User: The target is a DUF961 domain-containing protein from Enterococcus.

Target sequence: MDYLKLKPKETFGTLSFVGKPIKGAEYMQGSGQDRKHVGNYVRMLSSRQAETLEFIVDPRINLSEFKFGDVVTIEDVKAEPMVEATRNGAIKGWRLFVQSIKKGNA

Starting antibody Fv, with heavy (HC) and light (LC) chains each numbered sequentially: VH: QVQLVQSGAEVKKPGASVKVSCKASGYNITKYFTNWMRQAPGQGLEWMGWINPPIGLIKYADKFQGRVTFTLDTSISTAYMELSRLRSDDTAVYYCARIDSDTAALDYWGQGTLVTVSS VL: DVVMTQSPLSLPVTLGQPASISCRSSQSYEDDDGEVYLHWYLQKPGQSPQLLIYKISNRFSGVPDRFSGSGSGTDFTLKISRVEAEDVGVYYCMQINELPLTFGQGTKLEIK

Predicted complex (target, then binder):
């Protein structure tokens, strides 16, 4: 699957942890019996994007150490296009995969 | 001993602006989201937006975008909300409150500031 | 926007009797492992709102144990086991999982 590597600081600036989306934390990939738990959603407030964004982190990362409002840093961000199957391959948005997340100081 | 103390009631004419202050004590205002809510007479609560000092980001609810400005003076631990081009339906009690990291809730609120907009 | 719908909107209760207030979210909370930022507030007459219950079921400091919260999915409930005169006011549920932050319409509790 093709993806774009993003430079975290230049793309998102400073990030603040703001919990999980209502739809649940688990990101699953595949269909039917082949569905796999690939990552967990986390919501972060991005200073440069001026919005709350959803990131998908490795499910083995312990998110319980983060509290609402914590400044965080991320590394190895990959953006995967979300493509609508019924429209000439139009990109509807991006999935943001993150390899590491750590608490930072502001 | 956490406390938020707001400025006093204001009477304004349509088209004017109002600036409400919210002085924080008992905590470091630069470490917490400060939120603004309002409540029209006899009505429920409405979120106006927040300021997040650690990352320097301000979010306004869409309804108020373009008319509201949040500022922070860290030297006196005071947050401000300014609402411009006032209309009669802006008559409300305006509240500040912080979001606490452990509870992720608006745990302490200011006492409220009545803003009355009338000709 | 996530709409929070409370029922009833008016709740007359006899002193010493239980009370129950419902809050329904327009979106289902699929994960309830303590990261559901759904809270309950009481606004007593002439006062600012005060936090009662945070994250569905945790009592805030100083809140009497007659208050309890529960729920999952779309349905959340605040219960008062024995209503006292000091419990009069308007109760709000509220969420901060999604922007904009949203409150229920309020439930006015009165002693009949």
């Amino acid at each position: 699957m093709d993806y774009l590597k993003l430079k975290p600081k230049e793309t998102f600036g400073t990030l603040s942890f703001v919990g999980k989306p209502i739809k649940g934390a688990e990101y699953m990939q595949g269909s039917g019996q082949d569905r796999k738990h690939v990552g967990n959603y986390v919501r972060m407030l991005s200073s440069r994007q001026a919005e709350t964004l959803e990131f998908i982190v490795d499910p083995r990362i312990n998110l319980s150490e983060f509290k609402f409002g914590d400044v965080v840093t991320i590394e190895d961000v990959k953006a995967e296009p979300m493509v609508e199957a019924t429209r000439n391959g139009a990109i509807k948005g991006w999935r943001l995969f993150v390899q590491s997340i750590k608490k930072g100081n502001a | 001993q956490v406390q938020l103390v707001q400025s006093g009631a204001e009477v304004k004419k349509p088209g004017a602006s109002v600036k409400v202050s919210c002085k924080a004590s008992g905590y470091n205002i630069t470490k917490y989201f400060t939120n603004w809510m309002r409540q029209a007479p006899g009505q429920g609560l409405e979120w106006m937006g927040w300021i997040n000092p650690p990352i320097g980001l301000i979010k306004y609810a869409d309804k108020f975008q373009g008319r509201v400005t949040f500022t922070l003076d860290t030297s006196i631990s005071t947050a401000y909300m300014e609402l411009s081009r006032l209309r009669s339906d802006d008559t409300a009690v305006y509240y500040c409150a912080r979001i606490d990291s452990d509870t992720a809730a608006l745990d302490y609120w200011g006492q409220g500031t009545l803003v009355t907009v009338s000709s | 926007d996530v709409v929070m719908t409370q029922s009833p909107l008016s709740l007359p209760v006899t002193l010493g009797q239980p009370a129950s207030i419902s809050c329904r979210s327009s979106q289902s909370y699929e994960d309830d492992d303590g990261e559901v930022y759904l809270h309950w507030y009481l606004q007593k007459p002439g006062q600012s709102p005060q936090l009662l219950i945070y994250k569905i079921s945790n009592r805030f400091s100083g809140v009497p144990d007659r208050f309890s919260g529960s729920g999952s999915g779309t349905d959340f409930t605040l219960k008062i086991s024995r209503v006292e005169a000091e419990d009069v006011g308007v109760y709000y549920c509220m969420q901060i999982n999604e922007l904009p932050l949203t409150f229920g319409q309020g439930t006015k509790l009165e002693i009949k």

Advisor: All structures and binding effects here are computed predictions, with no experimental test behind them.

User: HC I99, in CDR-H3, rests against target F68. Where does HC I99L stand relative to the starting parent?

Advisor: Behind it in predicted binding. The mutant has no reliable pose, so its contacts are unknown. Leucine is similarly hydrophobic, which suggests that shape matters here.

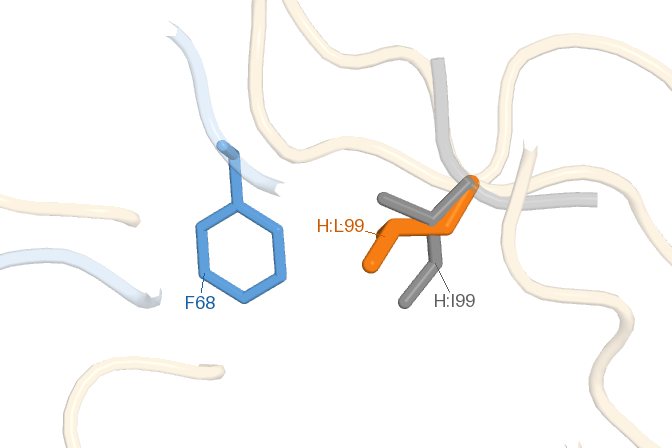
HC I99L beside target F68, with the old side chain gray, the new one orange and the target blue. In every panel, a dashed line is a polar contact in that particular model; a bond that most other predictions lack is treated as absent in the text.

User: LC D31, in CDR-L1, touches target G24. What consequence does LC D31S have for binding?

Advisor: Essentially none is predicted. Serine makes no lasting target contact, and HC S101 leaves target K67, so both lost contacts seem dispensable in this parent.

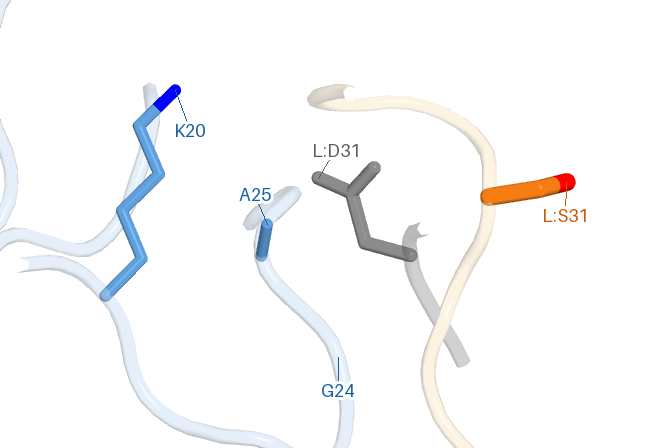
LC D31S with target K20, G24 and A25.

User: LC E35, in CDR-L1, grazes target K20. Tighter or looser binding after LC E35R?

Advisor: Neither, as modeled. Arginine reaches target F17 and hydrogen-bonds to the backbone of target L63 and F66. However, HC S101 loses target K67 and LC Y37 loses target G19, perhaps cancelling the gain.

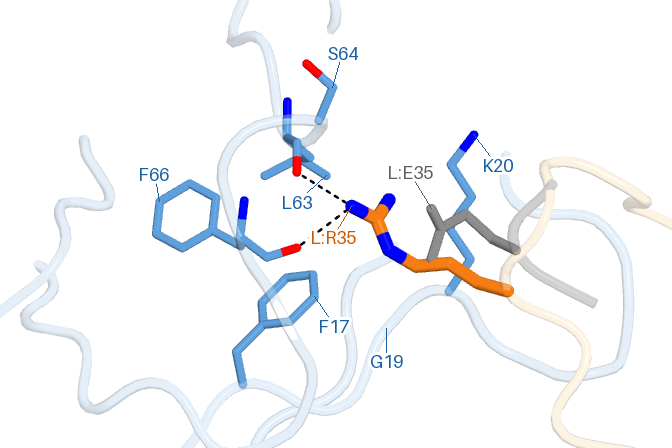
LC E35R with target F17, K20, L63 and F66.

User: LC E98, in CDR-L3, touches target I22, hydrogen-bonds to its backbone and forms a salt bridge with target R43. Can LC E98D out-bind the parent?

Advisor: No, a tie is predicted. The shorter aspartate keeps only the salt bridge. It also avoids glutamate's close approach to the like-charged target E54, which may offset losing I22.

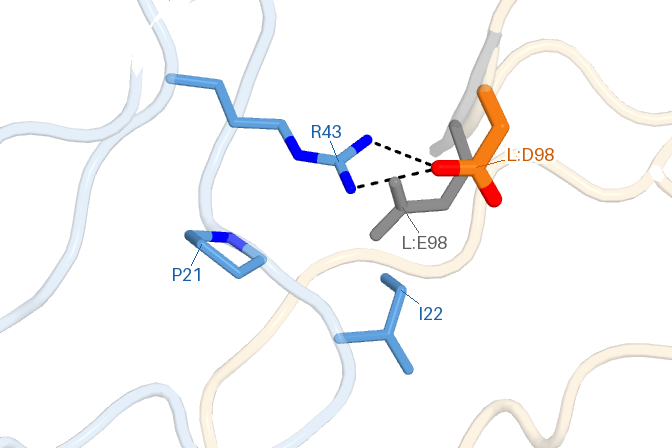
LC E98D with target P21, I22 and R43.

User: HC A104, in CDR-H3, lies against target F68. I'm deciding whether to order HC A104W. Does it bind better or worse than the parent?

Advisor: Far worse, by prediction, and no dependable pose emerges. A bulky indole probably cannot fit where alanine's methyl group meets F68.

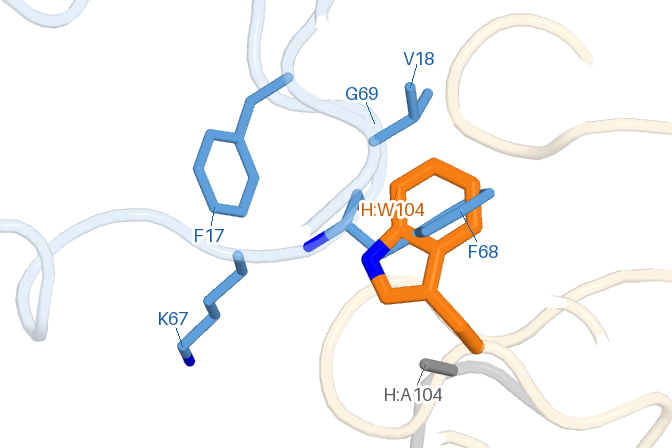
HC A104W laid onto the parent's pose, with target F17, K67 and F68.

User: HC L57, in CDR-H2, contacts target L45 and A50. Will HC L57I engage the target more strongly?

Advisor: No, about as strongly in the model. Isoleucine touches target L45, S46 and S47, while HC W50 loses target L45 and LC E30 gains target G24. This patch apparently accepts either aliphatic shape.

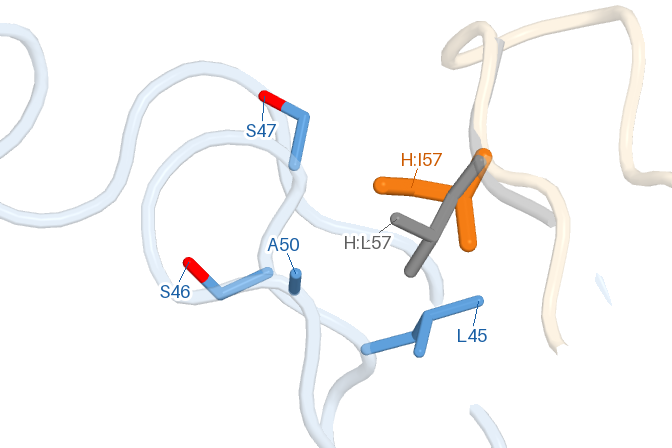
HC L57I with target L45, S46, S47 and A50.

User: Back at HC I99, which contacts target F68, where does HC I99D stand against the parent?

Advisor: Far behind in predicted binding, with no trustworthy pose. Burying a charge against a phenyl ring is likely costly. Together with the leucine mutant, this suggests that the site needs both hydrophobicity and a particular shape.

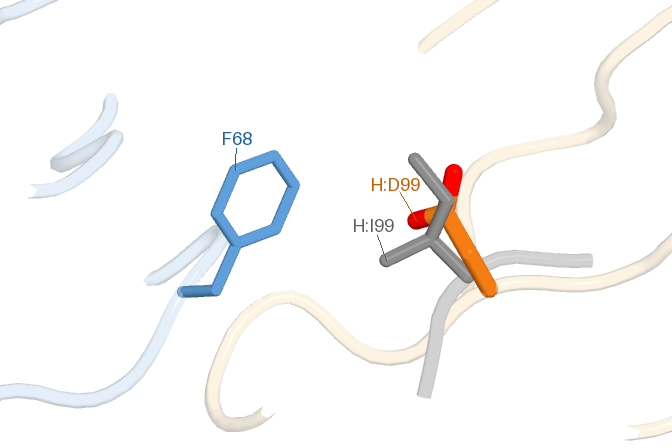
HC I99D laid onto the parent's pose, with target F68.

User: HC N52, in CDR-H2, touches target L45. What does HC N52Y do to binding?

Advisor: Predicted binding becomes stronger, and this mutant becomes the parent. Tyrosine lies against target G69 and hydrogen-bonds to its backbone, which glycine's lack of a side chain probably leaves open to a ring. HC I55 gains target V71, and HC K59 bonds to the backbone of target A50. These gains seem to outweigh HC S101 and D102 drawing back from target K67, and S101 losing its hydrogen bond to target F68.

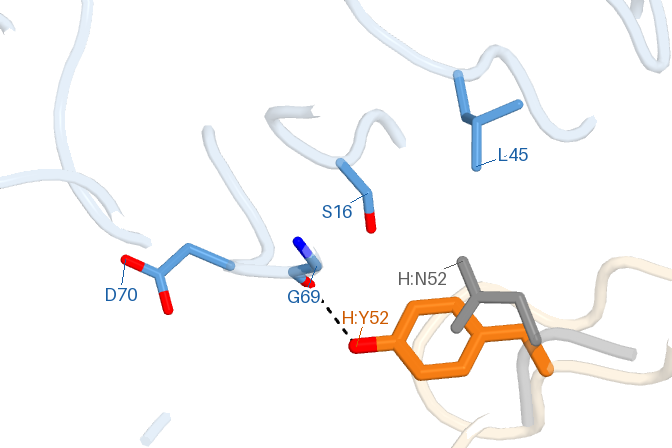
HC N52Y with target S16, L45, G69 and D70.

User: LC L101, in CDR-L3, has no consistent target contact. Tighter or looser after LC L101Y?

Advisor: Tighter, as predicted from the model, so the mutation joins the parent. Tyrosine only brushes target F68. HC D102 settles back against target K67, while HC I55 loses target S47 and V71. These contacts do not clearly explain the gain.

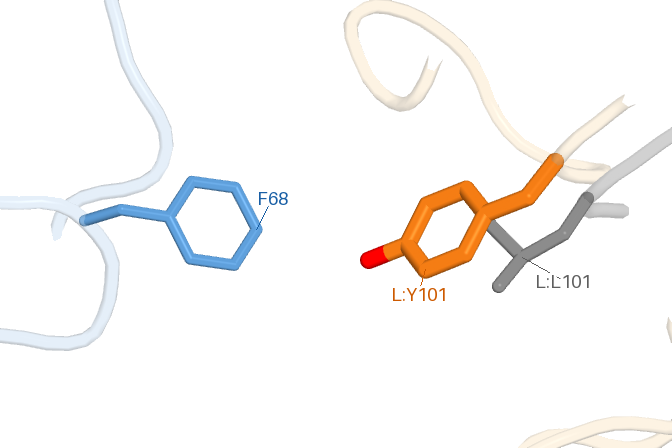
LC L101Y with target F68.

User: HC K59, in CDR-H2, hydrogen-bonds to the backbone of target A50. Can HC K59L out-bind the parent?

Advisor: No, they tie in the prediction. Leucine gives up that bond and just skims target L45 and A50, so the bond probably contributes little.

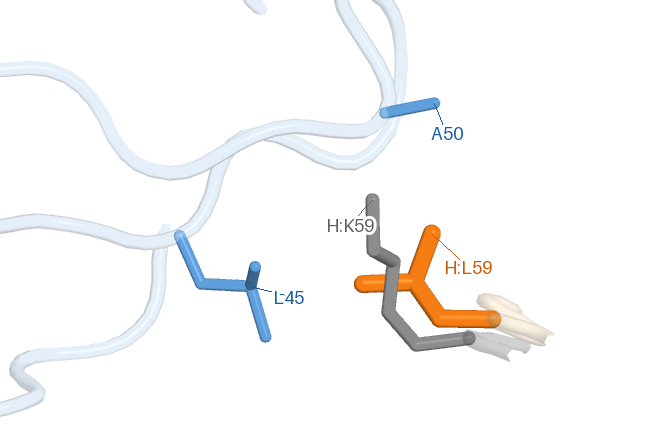
HC K59L with target L45 and A50.

User: LC Y29, in CDR-L1, leans on target I22. If I order LC Y29F, should I expect better or worse binding?

Advisor: Worse; predicted binding drops. Phenylalanine still meets I22, so the contacts leave this unexplained. The hydroxyl might help support the antibody loop's shape.

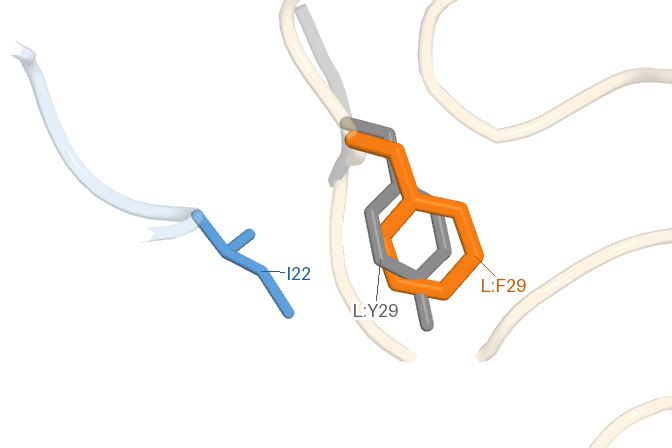
LC Y29F with target I22.

User: In this parent, LC E98 has only its salt bridge with target R43. Will LC E98D now engage the target more strongly?

Advisor: No, it is expected to bind about as strongly. Aspartate again preserves the bridge, suggesting that either acid's reach is enough.

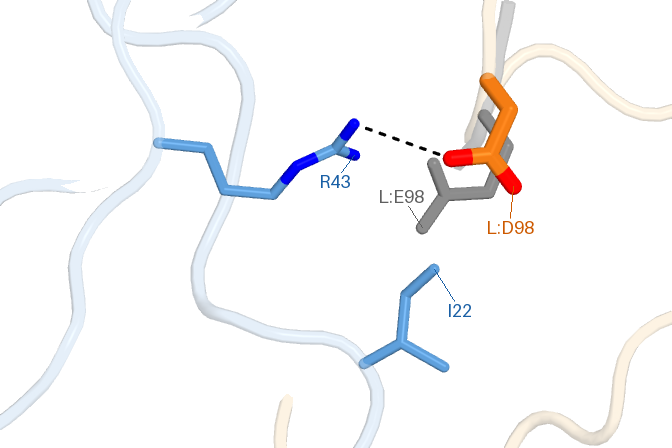
LC E98D with target I22 and R43.

User: LC Y37, in CDR-L1, contacts target G19 and F68. Where does LC Y37Q stand relative to the parent?

Advisor: Level with it in predicted binding. Glutamine keeps F68 and hydrogen-bonds to the backbone of target V18, while HC S101 gains a backbone-to-backbone bond with target F68. These bonds may compensate for the missing ring. The parent keeps tyrosine.

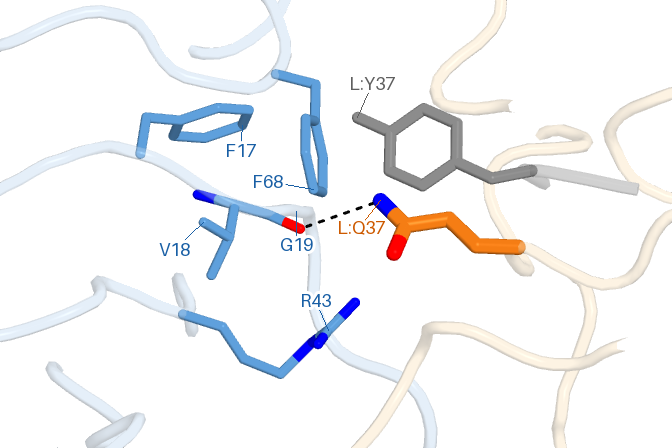
LC Y37Q with target V18, G19 and F68.

User: HC I55, in CDR-H2, covers target T14, S16 and L45. What consequence does HC I55T have?

Advisor: Predicted binding becomes much weaker. Threonine retains only T14, and HC K59 loses its bond to target A50. The smaller, more polar side chain probably cannot span this patch of target strands.

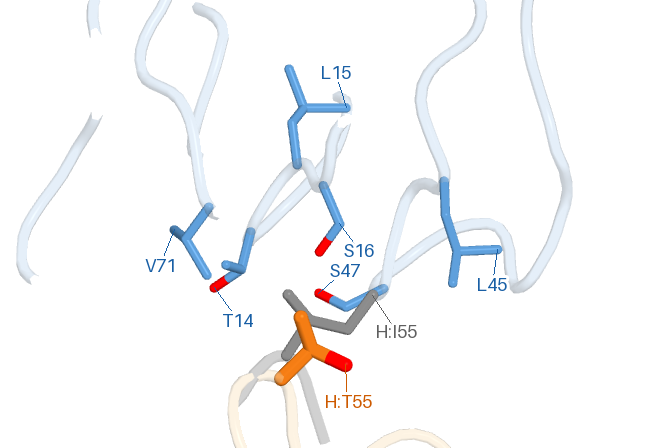
HC I55T with target T14, S16 and L45.

User: LC E35 still only grazes target K20. Tighter or looser after LC E35D?

Advisor: Tighter in the prediction, and this mutant becomes the parent. Aspartate nestles against target G19 and K20, hydrogen-bonding to the K20 backbone through both its side chain and its own backbone. LC D31 gains bonds to the backbone of target I22 and A25, though LC N97 loses I22. With the charge unchanged, the shorter side chain likely lets CDR-L1 sit closer to this target loop than glutamate or arginine allows.

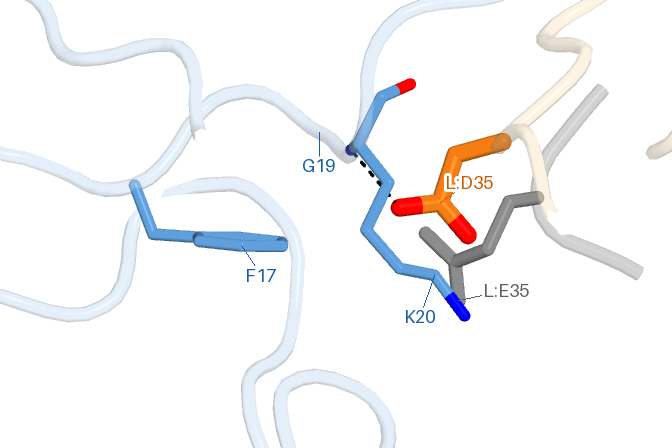
LC E35D with target F17, G19 and K20.

User: HC Y52 lies against target G69 and bonds to its backbone. Can HC Y52R out-bind the parent?

Advisor: No, it is predicted to fall far short. Arginine keeps the hydrogen bond but not the close fit. HC I55 loses target S16 and L45, and HC L57 shifts from target A50 to S46. The ring probably helps seat CDR-H2 in a way that a flexible, charged side chain cannot.

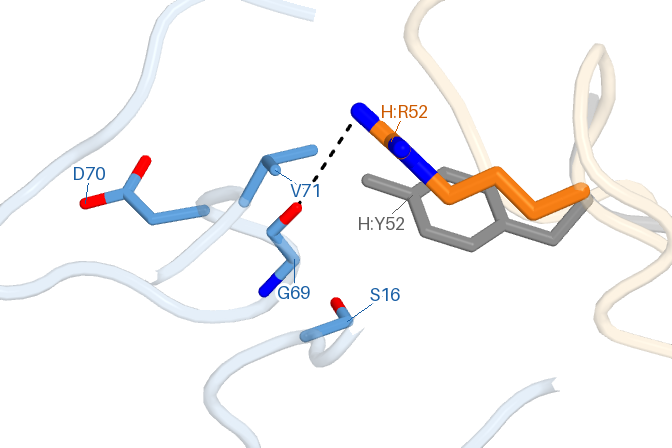
HC Y52R with target S16, G69, D70 and V71.

User: LC Y37 still touches target G19 and F68. I'm considering LC Y37Q in this parent. Does it bind better or worse?

Advisor: Worse, by prediction, so tyrosine stays. Glutamine touches F68 but makes no bond to target V18 this time. LC D31 loses its bonds to target I22 and A25, and LC D33 its bond to target K20, although LC N97 and E98 gain contact with I22. The ring seems to matter more once LC D35 draws the loop in.

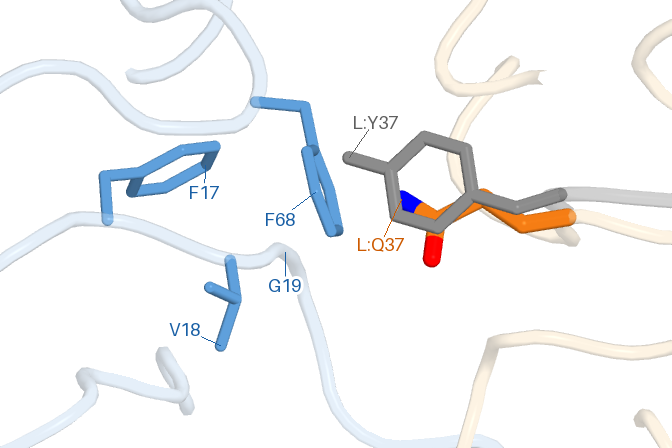
LC Y37Q with target F17, V18, G19 and F68.

User: Which design ranks best overall?

Advisor: HC N52Y + LC E35D + LC L101Y, which has a confidently modeled interface and is predicted to bind far better than the start.

Its sequence: VH: QVQLVQSGAEVKKPGASVKVSCKASGYNITKYFTNWMRQAPGQGLEWMGWIYPPIGLIKYADKFQGRVTFTLDTSISTAYMELSRLRSDDTAVYYCARIDSDTAALDYWGQGTLVTVSS VL: DVVMTQSPLSLPVTLGQPASISCRSSQSYEDDDGDVYLHWYLQKPGQSPQLLIYKISNRFSGVPDRFSGSGSGTDFTLKISRVEAEDVGVYYCMQINELPYTFGQGTKLEIK

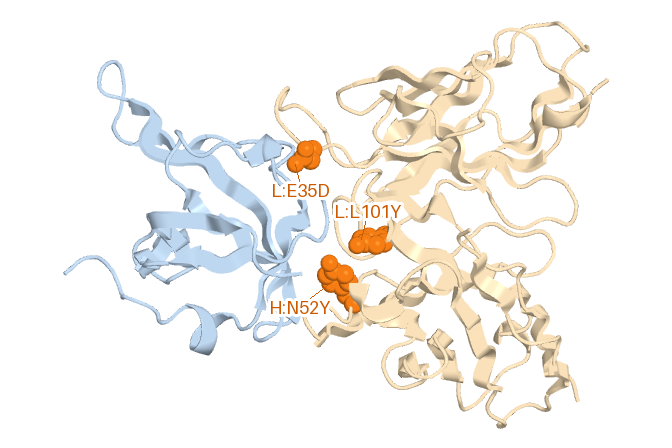
The whole final complex, with the target pale blue, the antibody pale orange and the side chains of HC N52Y + LC E35D + LC L101Y as orange spheres.

User: What does this target want from a binder?

Advisor: The predictions favor a close hydrophobic fit around target F68, supplied by HC F33, I99 and A104 with LC Y37 and I96. They prefer isoleucine at HC 99, a small residue at HC 104 and tyrosine nearby at LC 101. In CDR-H2, they favor tyrosine at HC 52 against target G69 and hydrophobic HC I55 across target T14, S16 and L45.

Along target G19 to A25, they favor backbone hydrogen bonds from CDR-L1, with a short aspartate at LC 35 and tyrosines at LC 29 and 37. There is more freedom at HC 57, HC 59 and LC 98, where either acid pairs with target R43.

The largest predicted penalties come from aspartate at HC 99, tryptophan at HC 104, threonine at HC 55 and arginine at HC 52. HC I99L and LC Y29F are also disfavored, as is LC Y37Q once LC D35 is present, so a neutral mutation needs rechecking when its neighbors change.